# Shaping a minibinder against Gtf2

Our target is the glycosyltransferase-stabilizing protein Gtf2 from Lachnospiraceae: MEQIEYLISELPDMRFHIAAHTQVSDRLNKLEAAGNVKVYPQISRQDLDMLWDTCDFYLDINHYYEIYDAVNNAHVRNQMILGFEHTVHHRELMAGEGVFAGTAREQMVLMIKELTENPDRVQRFLSAQQQRKQEIWRNKWKRRENSHGI

We begin with this 84-residue minibinder: MAVFASSPDGVAAAGPPWEGMDEEDERLLARSYRSPRARRLAARFLRLRDRLREENPEPDEAALRAMEELNHRYVRELRELAAQ

Predicted starting complex, target first:
């Protein structure tokens, strides 16, 4: 998980939920010592749905395969999706300001802080995110229309 | 791994945008952040929009028109809520 220790330490007022489909290492379990972290080894679908339905953010910061189509599910629940350029799984669905260079961890923290404190910023972020899905869907019609015209 | 985060008080829900939104509509959306009823309305319409896309993975003109109708209905219901 890219920069997870830094994010936890710089965002002490945030609660982090780390869901794994497998058993987890002692190193990962030790993250709970920060006091604002809960780790879910072998997460049930019920607990995963609860996280999608209740959390404000999905952080697409894992190098490995995306579990449970998590970005699409977060998008359907209108969660704010942030990640690094080298970790994101569905860049086409994300707001441009939600994707950070791998060296830009401070800027990610600043964006999260602004989003938690500013409803107008949240509205613009989620609007950009939702427009990405709408554009993709509408462009399928445009491609079909262009096929008929060509 | 999947990493989720939340603030203790939560974050105000955003309403769905629509094409052709004008300045008055933007102000209406901005005001909705403080209303639990407006947030529930927005969540309902987000689900309706996602369902329409799921049912029409390759949209035709009728599906695009149905999406426009959903957006117009959302704006109307939001304005009615704000007038209360």
């Amino acid at each position: 998980m890219e920069q997870i220790e830094y994010l936890i330490s710089e965002l002490p007022d945030m609660r982090f939920h780390i869901a794994a489909h497998t058993q987890v290492s002692d190193r990962l379990n030790k993250l709970e010592a920060a006091g604002n972290v809960k780790v879910y080894p072998q997460i049930s679908r019920q607990d995963l749905d609860m996280l999608w339905d209740t959390c404000d953010f999905y952080l697409d910061i894992n190098h490995y395969y995306e579990i449970y189509d998590a970005v699409n599910n977060a998008h359907v629940r209108n969660q704010m999706i942030l990640g690094f350029e080298h970790t994101v799984h569905h860049r086409e669905l994300m707001a441009g300001e939600g994707v950070f260079a791998g060296t830009a961890r401070e800027q990610m923290v600043l964006m999260i802080k602004e989003l938690t404190e500013n409803p107008d910023r949240v509205q613009r972020f989620l609007s950009a995110q939702q427009q990405r899905k709408q554009e993709i869907w509408r462009n399928k019609w445009k491609r079909r229309e262009n096929s008929h015209g060509i | 791994m999947a990493v989720f985060a939340s603030s203790p008080d939560g974050v105000a829900a955003a309403g769905p945008p629509w094409e052709g939104m004008d300045e008055e509509d933007e102000r209406l959306l901005a005001r909705s952040y403080r209303s639990p009823r407006a947030r529930r309305l927005a969540a309902r319409f987000l689900r309706l929009r996602d369902r329409l896309r799921e049912e029409n993975p390759e949209p035709d003109e009728a599906a695009l028109r149905a999406m426009e109708e959903l957006n117009h209905r959302y704006v109307r219901e939001l304005r009615e809520l704000a007038a209360q």

Let's walk around the site. The binder's opening strand pairs with target strands around H17 and F57, setting its side chains into largely hydrophobic surroundings. The following loop passes target D56 and Q123, while the binder's later helices meet the target helix carrying K133, W137, R138 and R144.

All the structures and binding outcomes here are computed, and none is measured.

## Design 1

We change S to D at position 7 and R to K at position 53. Against the running best, our starting sequence, this likely loses heavily on binding. No reliable pose emerges. Binder S7 has a backbone hydrogen bond to target D56, so an aspartate there may bring like charges together.

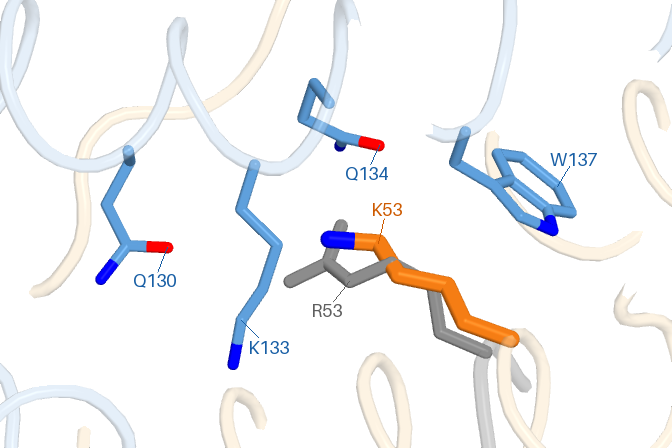
R to K at position 53, old side chain gray and new orange, with target K133, Q134 and W137 in blue. Dashes in these pictures mark polar contacts in a single prediction; only those that persist from model to model count as bonds in the text.

## Design 2

With V to I at position 3 and R to K at position 53, binding is presumably much reduced. The binder's placement becomes uncertain. Its V3 fits against target M1, L59 and I61, where isoleucine might crowd, but the recurring lysine could equally be responsible.

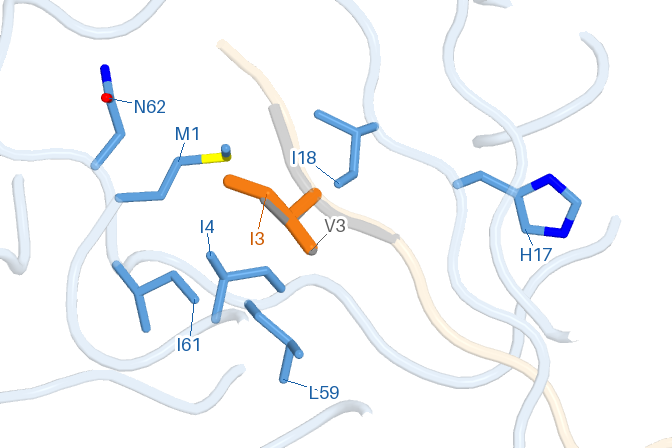
V to I at position 3, near target M1, L59 and I61.

## Design 3

After M to G at position 1 and V to Q at position 3, predicted binding deteriorates sharply. We have no trustworthy pose. Glycine removes the side chain resting on target A20 and L28, and glutamine brings a polar group to a greasy patch; either could hurt.

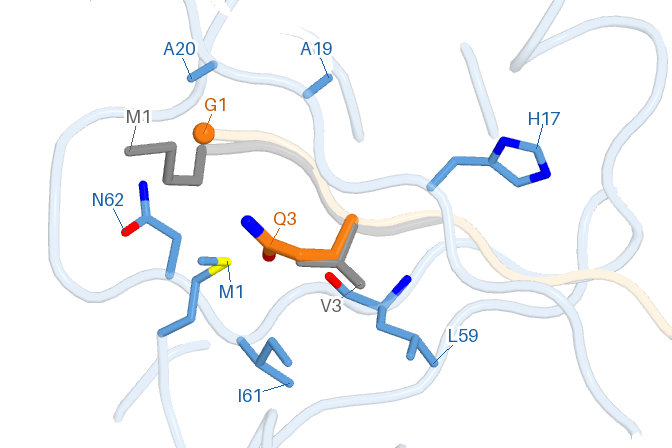
M to G at position 1 and V to Q at position 3, near target A20, L59 and I61.

## Design 4

Modelled binding under F to D at position 4 and G to H at position 10 is severely impaired. The complex is unresolved. Binder G10 only grazes the target, but F4 nestles among target L48, L51, W52 and Y58, where burying a charge would probably be costly.

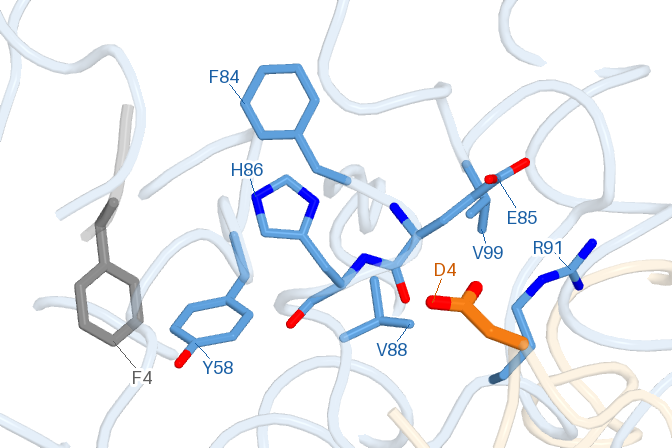
F to D at position 4, overlaid on the earlier pose, with target Y58, F84 and H86.

## Design 5

The variant with L to F at position 46 and A to M at position 63 is predicted to be strongly affinity-lowering. It finds no convincing pose. The original leucine sits against target N78 and Q130, and the alanine against W137, so larger replacements may lack room.

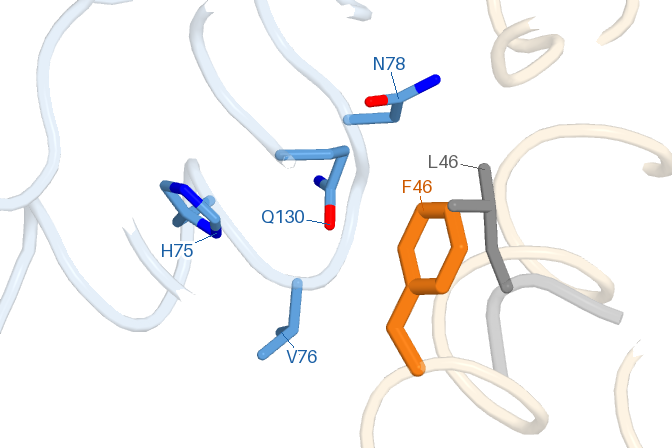
L to F at position 46, near target V76, N78 and Q130.

## Design 6

Against the running best, A to E at position 12 with R to K at position 53 likely loses by a wide margin. No dependable pose remains. Binder R53 lies along target W137 and hydrogen-bonds to Q134, which lysine may do less well. All three lysine variants fare poorly, though each carries a second edit.

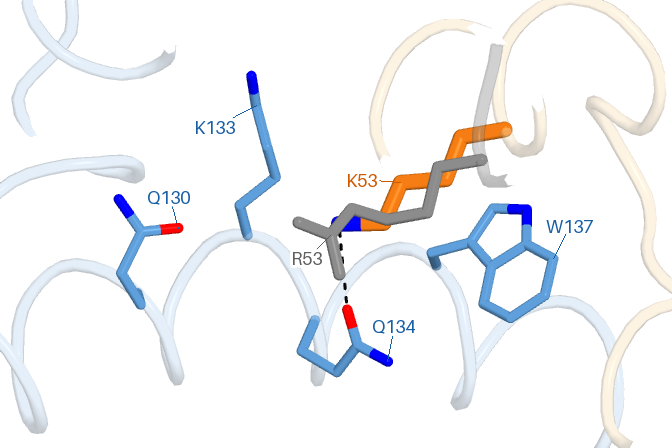
R to K at position 53, near target Q134 and W137.

## Design 7

With P to K at position 17 and P to L at position 57, binding is presumably far weaker. The new contacts are unclear. Binder P17 rests on target S127 and Q130, and the P57 backbone bonds to target K140. Both prolines may hold their loops in shape.

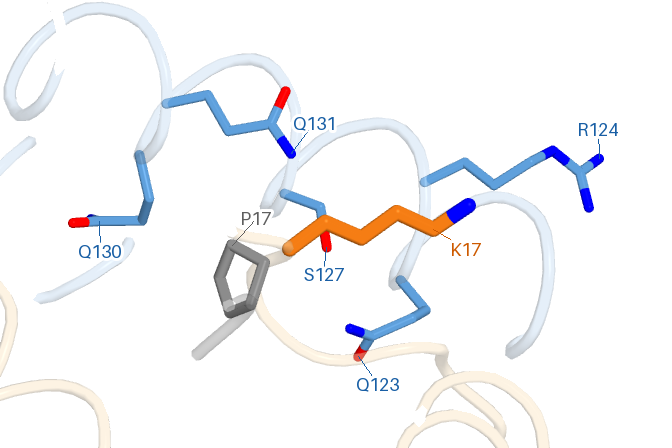
P to K at position 17, overlaid on the earlier pose, with target S127 and Q130.

## Design 8

After F to T at position 4 and Y to F at position 33, predicted binding deteriorates greatly. The binder cannot be placed reliably. Threonine probably underfills the pocket beside target W52, while phenylalanine at 33 lacks the hydroxyl for bonding to target Q123.

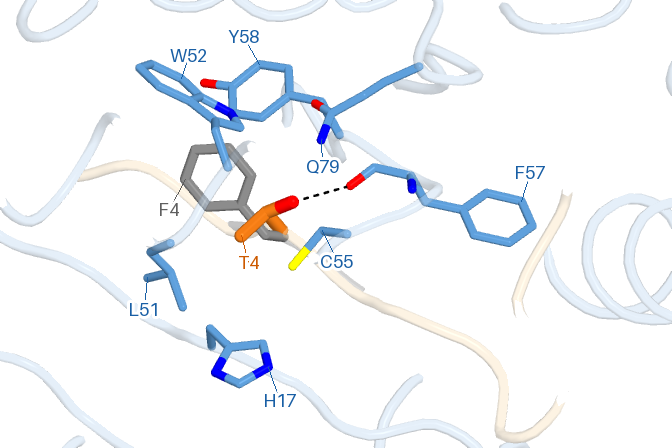
F to T at position 4, near target L51, W52 and Y58.

## Design 9

Modelled binding under M to Q at both positions 1 and 67 is impaired. Binder Q1 keeps methionine's neighbours, and Q67 still touches target W137 while adding a hydrogen bond to Q134. The contacts don't explain the loss; perhaps these surfaces prefer a nonpolar partner.

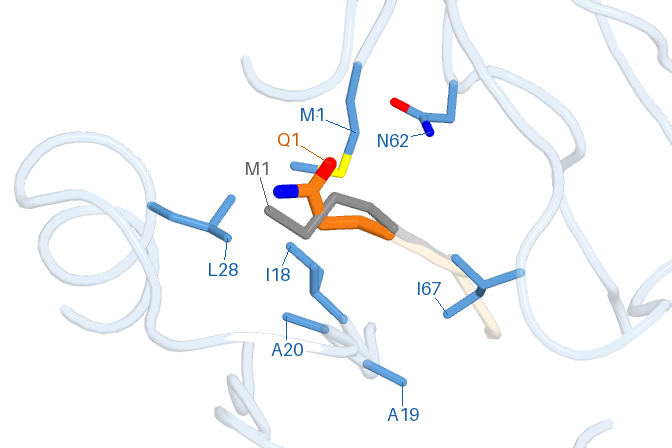
M to Q at position 1, near target I18, A20 and L28.

## Design 10

We change F to Y at position 4 and S to W at position 6, and predicted affinity falls steeply. No clear pose survives. Both positions pair through their backbones with a target strand, at H17 and R15, and a buried hydroxyl or bulky indole could disrupt that pairing.

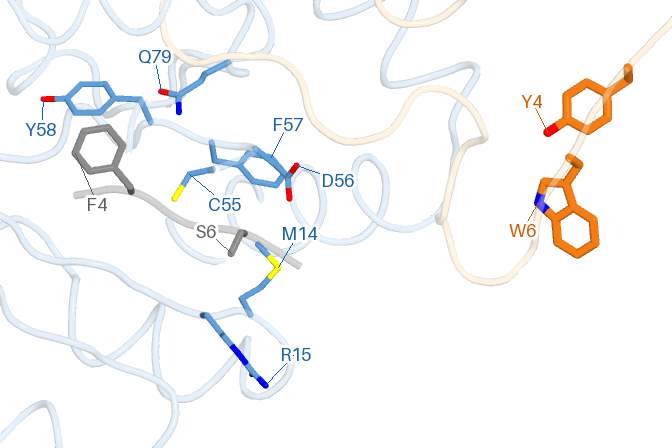
F to Y at position 4 and S to W at position 6, overlaid on the earlier pose, with target R15, C55 and Y58.

## Design 11

Against the running best, P to M at position 16 with A to S at position 43 likely wins on binding. Neither original residue touches the target consistently. Now binder S43 hydrogen-bonds to the backbone of target V76, M16 brushes target N78, and the neighbouring G15 bonds to N78 too. A small hydroxyl plausibly suits this exposed backbone, though we can't separate the edits. We carry both forward.

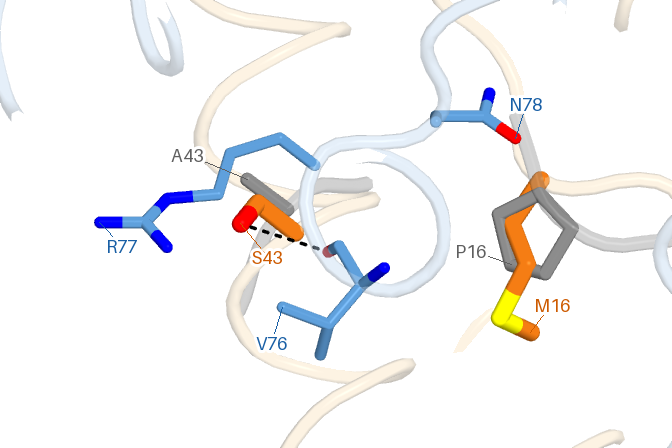
P to M at position 16 and A to S at position 43, with the old binder overlaid on the new pose beside target V76, R77 and N78.

## Design 12

With A to Y at position 5 and L to R at position 46, binding is presumably much reduced. The pose is unreliable. Binder A5 tucks against target F16 and F57, where tyrosine may not fit, and arginine puts a charge where leucine meets target V76.

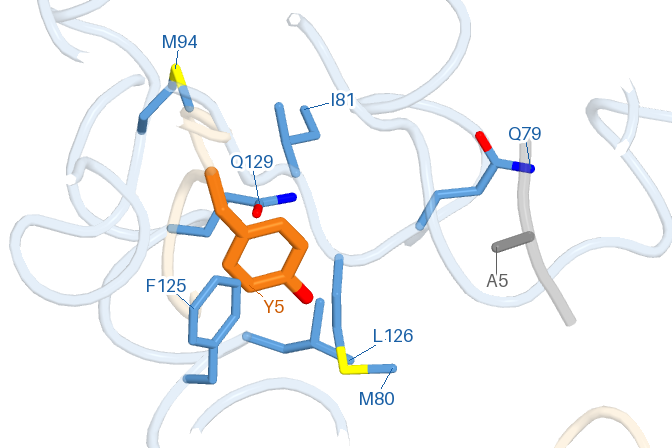
A to Y at position 5, overlaid on the earlier pose, with target M80, F125 and L126.

## Design 13

After L to F at position 46 and D to G at position 60, predicted binding deteriorates markedly. Binder F46 keeps target N78 and Q130 but loses V76, and the binder's G15 loses its bond to N78. Position 60 stays peripheral. The ring may fit poorly, or glycine may loosen its loop.

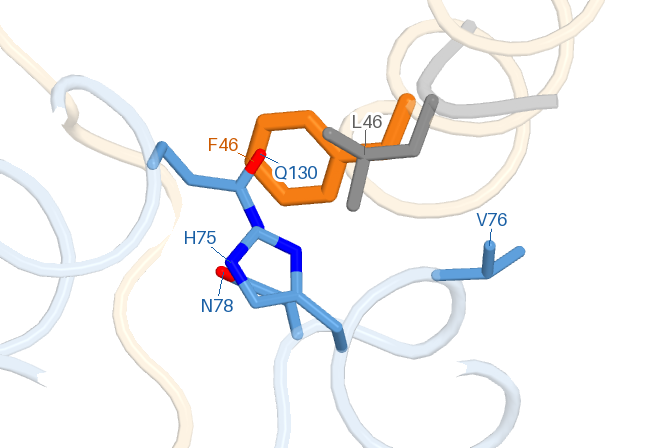
L to F at position 46, near target V76, N78 and Q130.

## Design 14

Modelled binding under A to L at position 2 and L to E at position 64 is improved. Binder L2 keeps the backbone bond to target A19 and reaches beyond Y58 to I67, Y68 and A70, apparently filling spare hydrophobic space. Binder E64 gives up target W141, stays against W137 and forms a salt bridge with R138. Binder E58 also pairs with target R144. Either edit could drive the gain, and both join the running best.

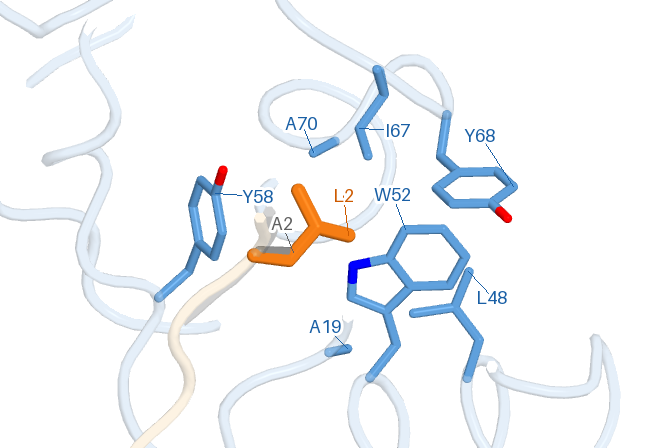
A to L at position 2, near target Y58, I67, Y68 and A70.

## Design 15

The variant with A to G at position 12 and R to M at position 53 is predicted to be affinity-lowering. Methionine removes a like charge near target K133 but sacrifices the hydrogen bond to Q134. Binder G12 gains a backbone bond to target D56, while G15 loses its bond to target N78. The losses seem to outweigh the gains.

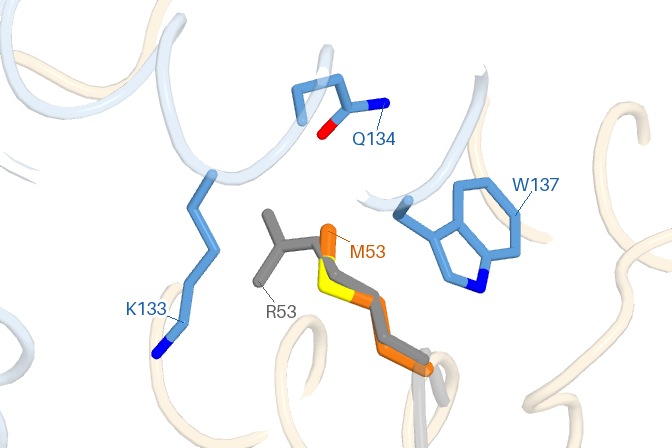
R to M at position 53, near target K133, Q134 and W137.

## Design 16

Against the running best, S to G at position 6 with P to G at position 59 likely loses heavily. The backbone bond to target R15 persists, but binder G59 only skims target W137 and W141, which proline rests against. Both glycines may also add costly flexibility.

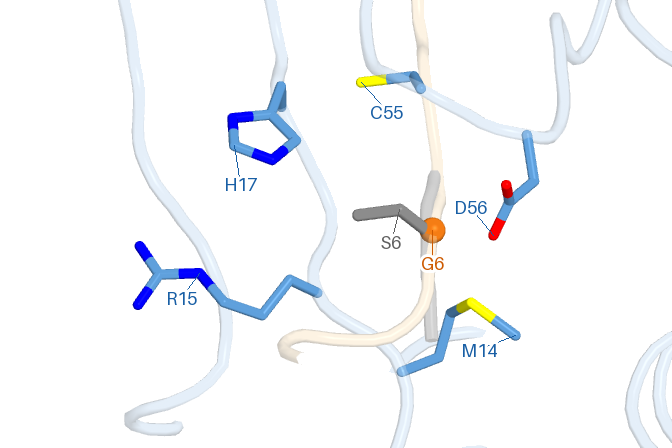
S to G at position 6, near target R15, C55 and D56.

## Design 17

With P to K at position 59 and D to E at position 60, binding is presumably greatly reduced. Binder E60 makes no lasting contact. Binder K59 loses target W141 and sits near R138, and the salt bridges to target R138 and R144 disappear. Positive charge probably suits this basic patch poorly.

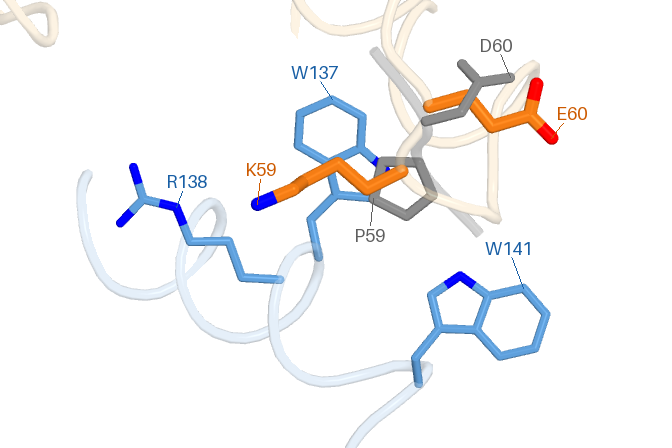
P to K at position 59 and D to E at position 60, near target W137, R138 and W141.

## What this target wants

The overall best is design 14, which carries L2, M16, S43 and E64 and is predicted to bind far better than the start: MLVFASSPDGVAAAGMPWEGMDEEDERLLARSYRSPRARRLASRFLRLRDRLREENPEPDEAAERAMEELNHRYVRELRELAAQ

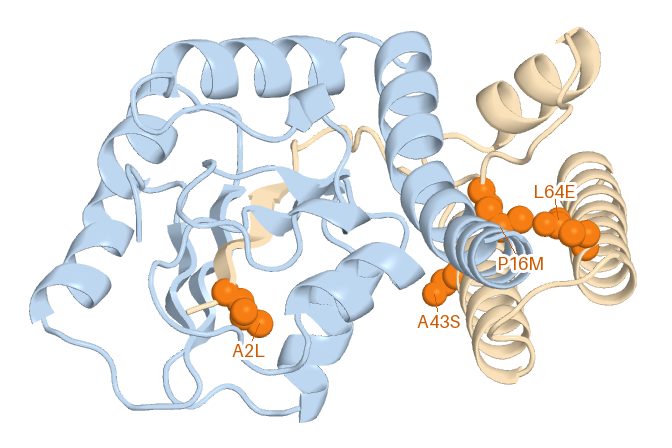
The final complex, with the target pale blue, the binder pale orange and side chains changed from the start as orange spheres.

The predictions favor an opening strand with paired backbone and closely fitted hydrophobic side chains: methionine at binder position 1, leucine at 2, valine at 3, phenylalanine at 4 and a small alanine at 5. Beside target V76 and N78, they favor a small hydrogen-bond donor at 43 and leucine at 46.

Around target W137, they favor nonpolar contact from binder P59, A63 and M67, with binder R53 reaching target Q134. Acidic side chains at binder positions 19, 50, 58 and 64 complement that helix's positive charges.

They disfavor polar or oversized replacements at the strand's hydrophobic positions, a ring or charge at 46, and glycine or lysine at 59. Because every design changes two residues, each preference at a single position remains an inference.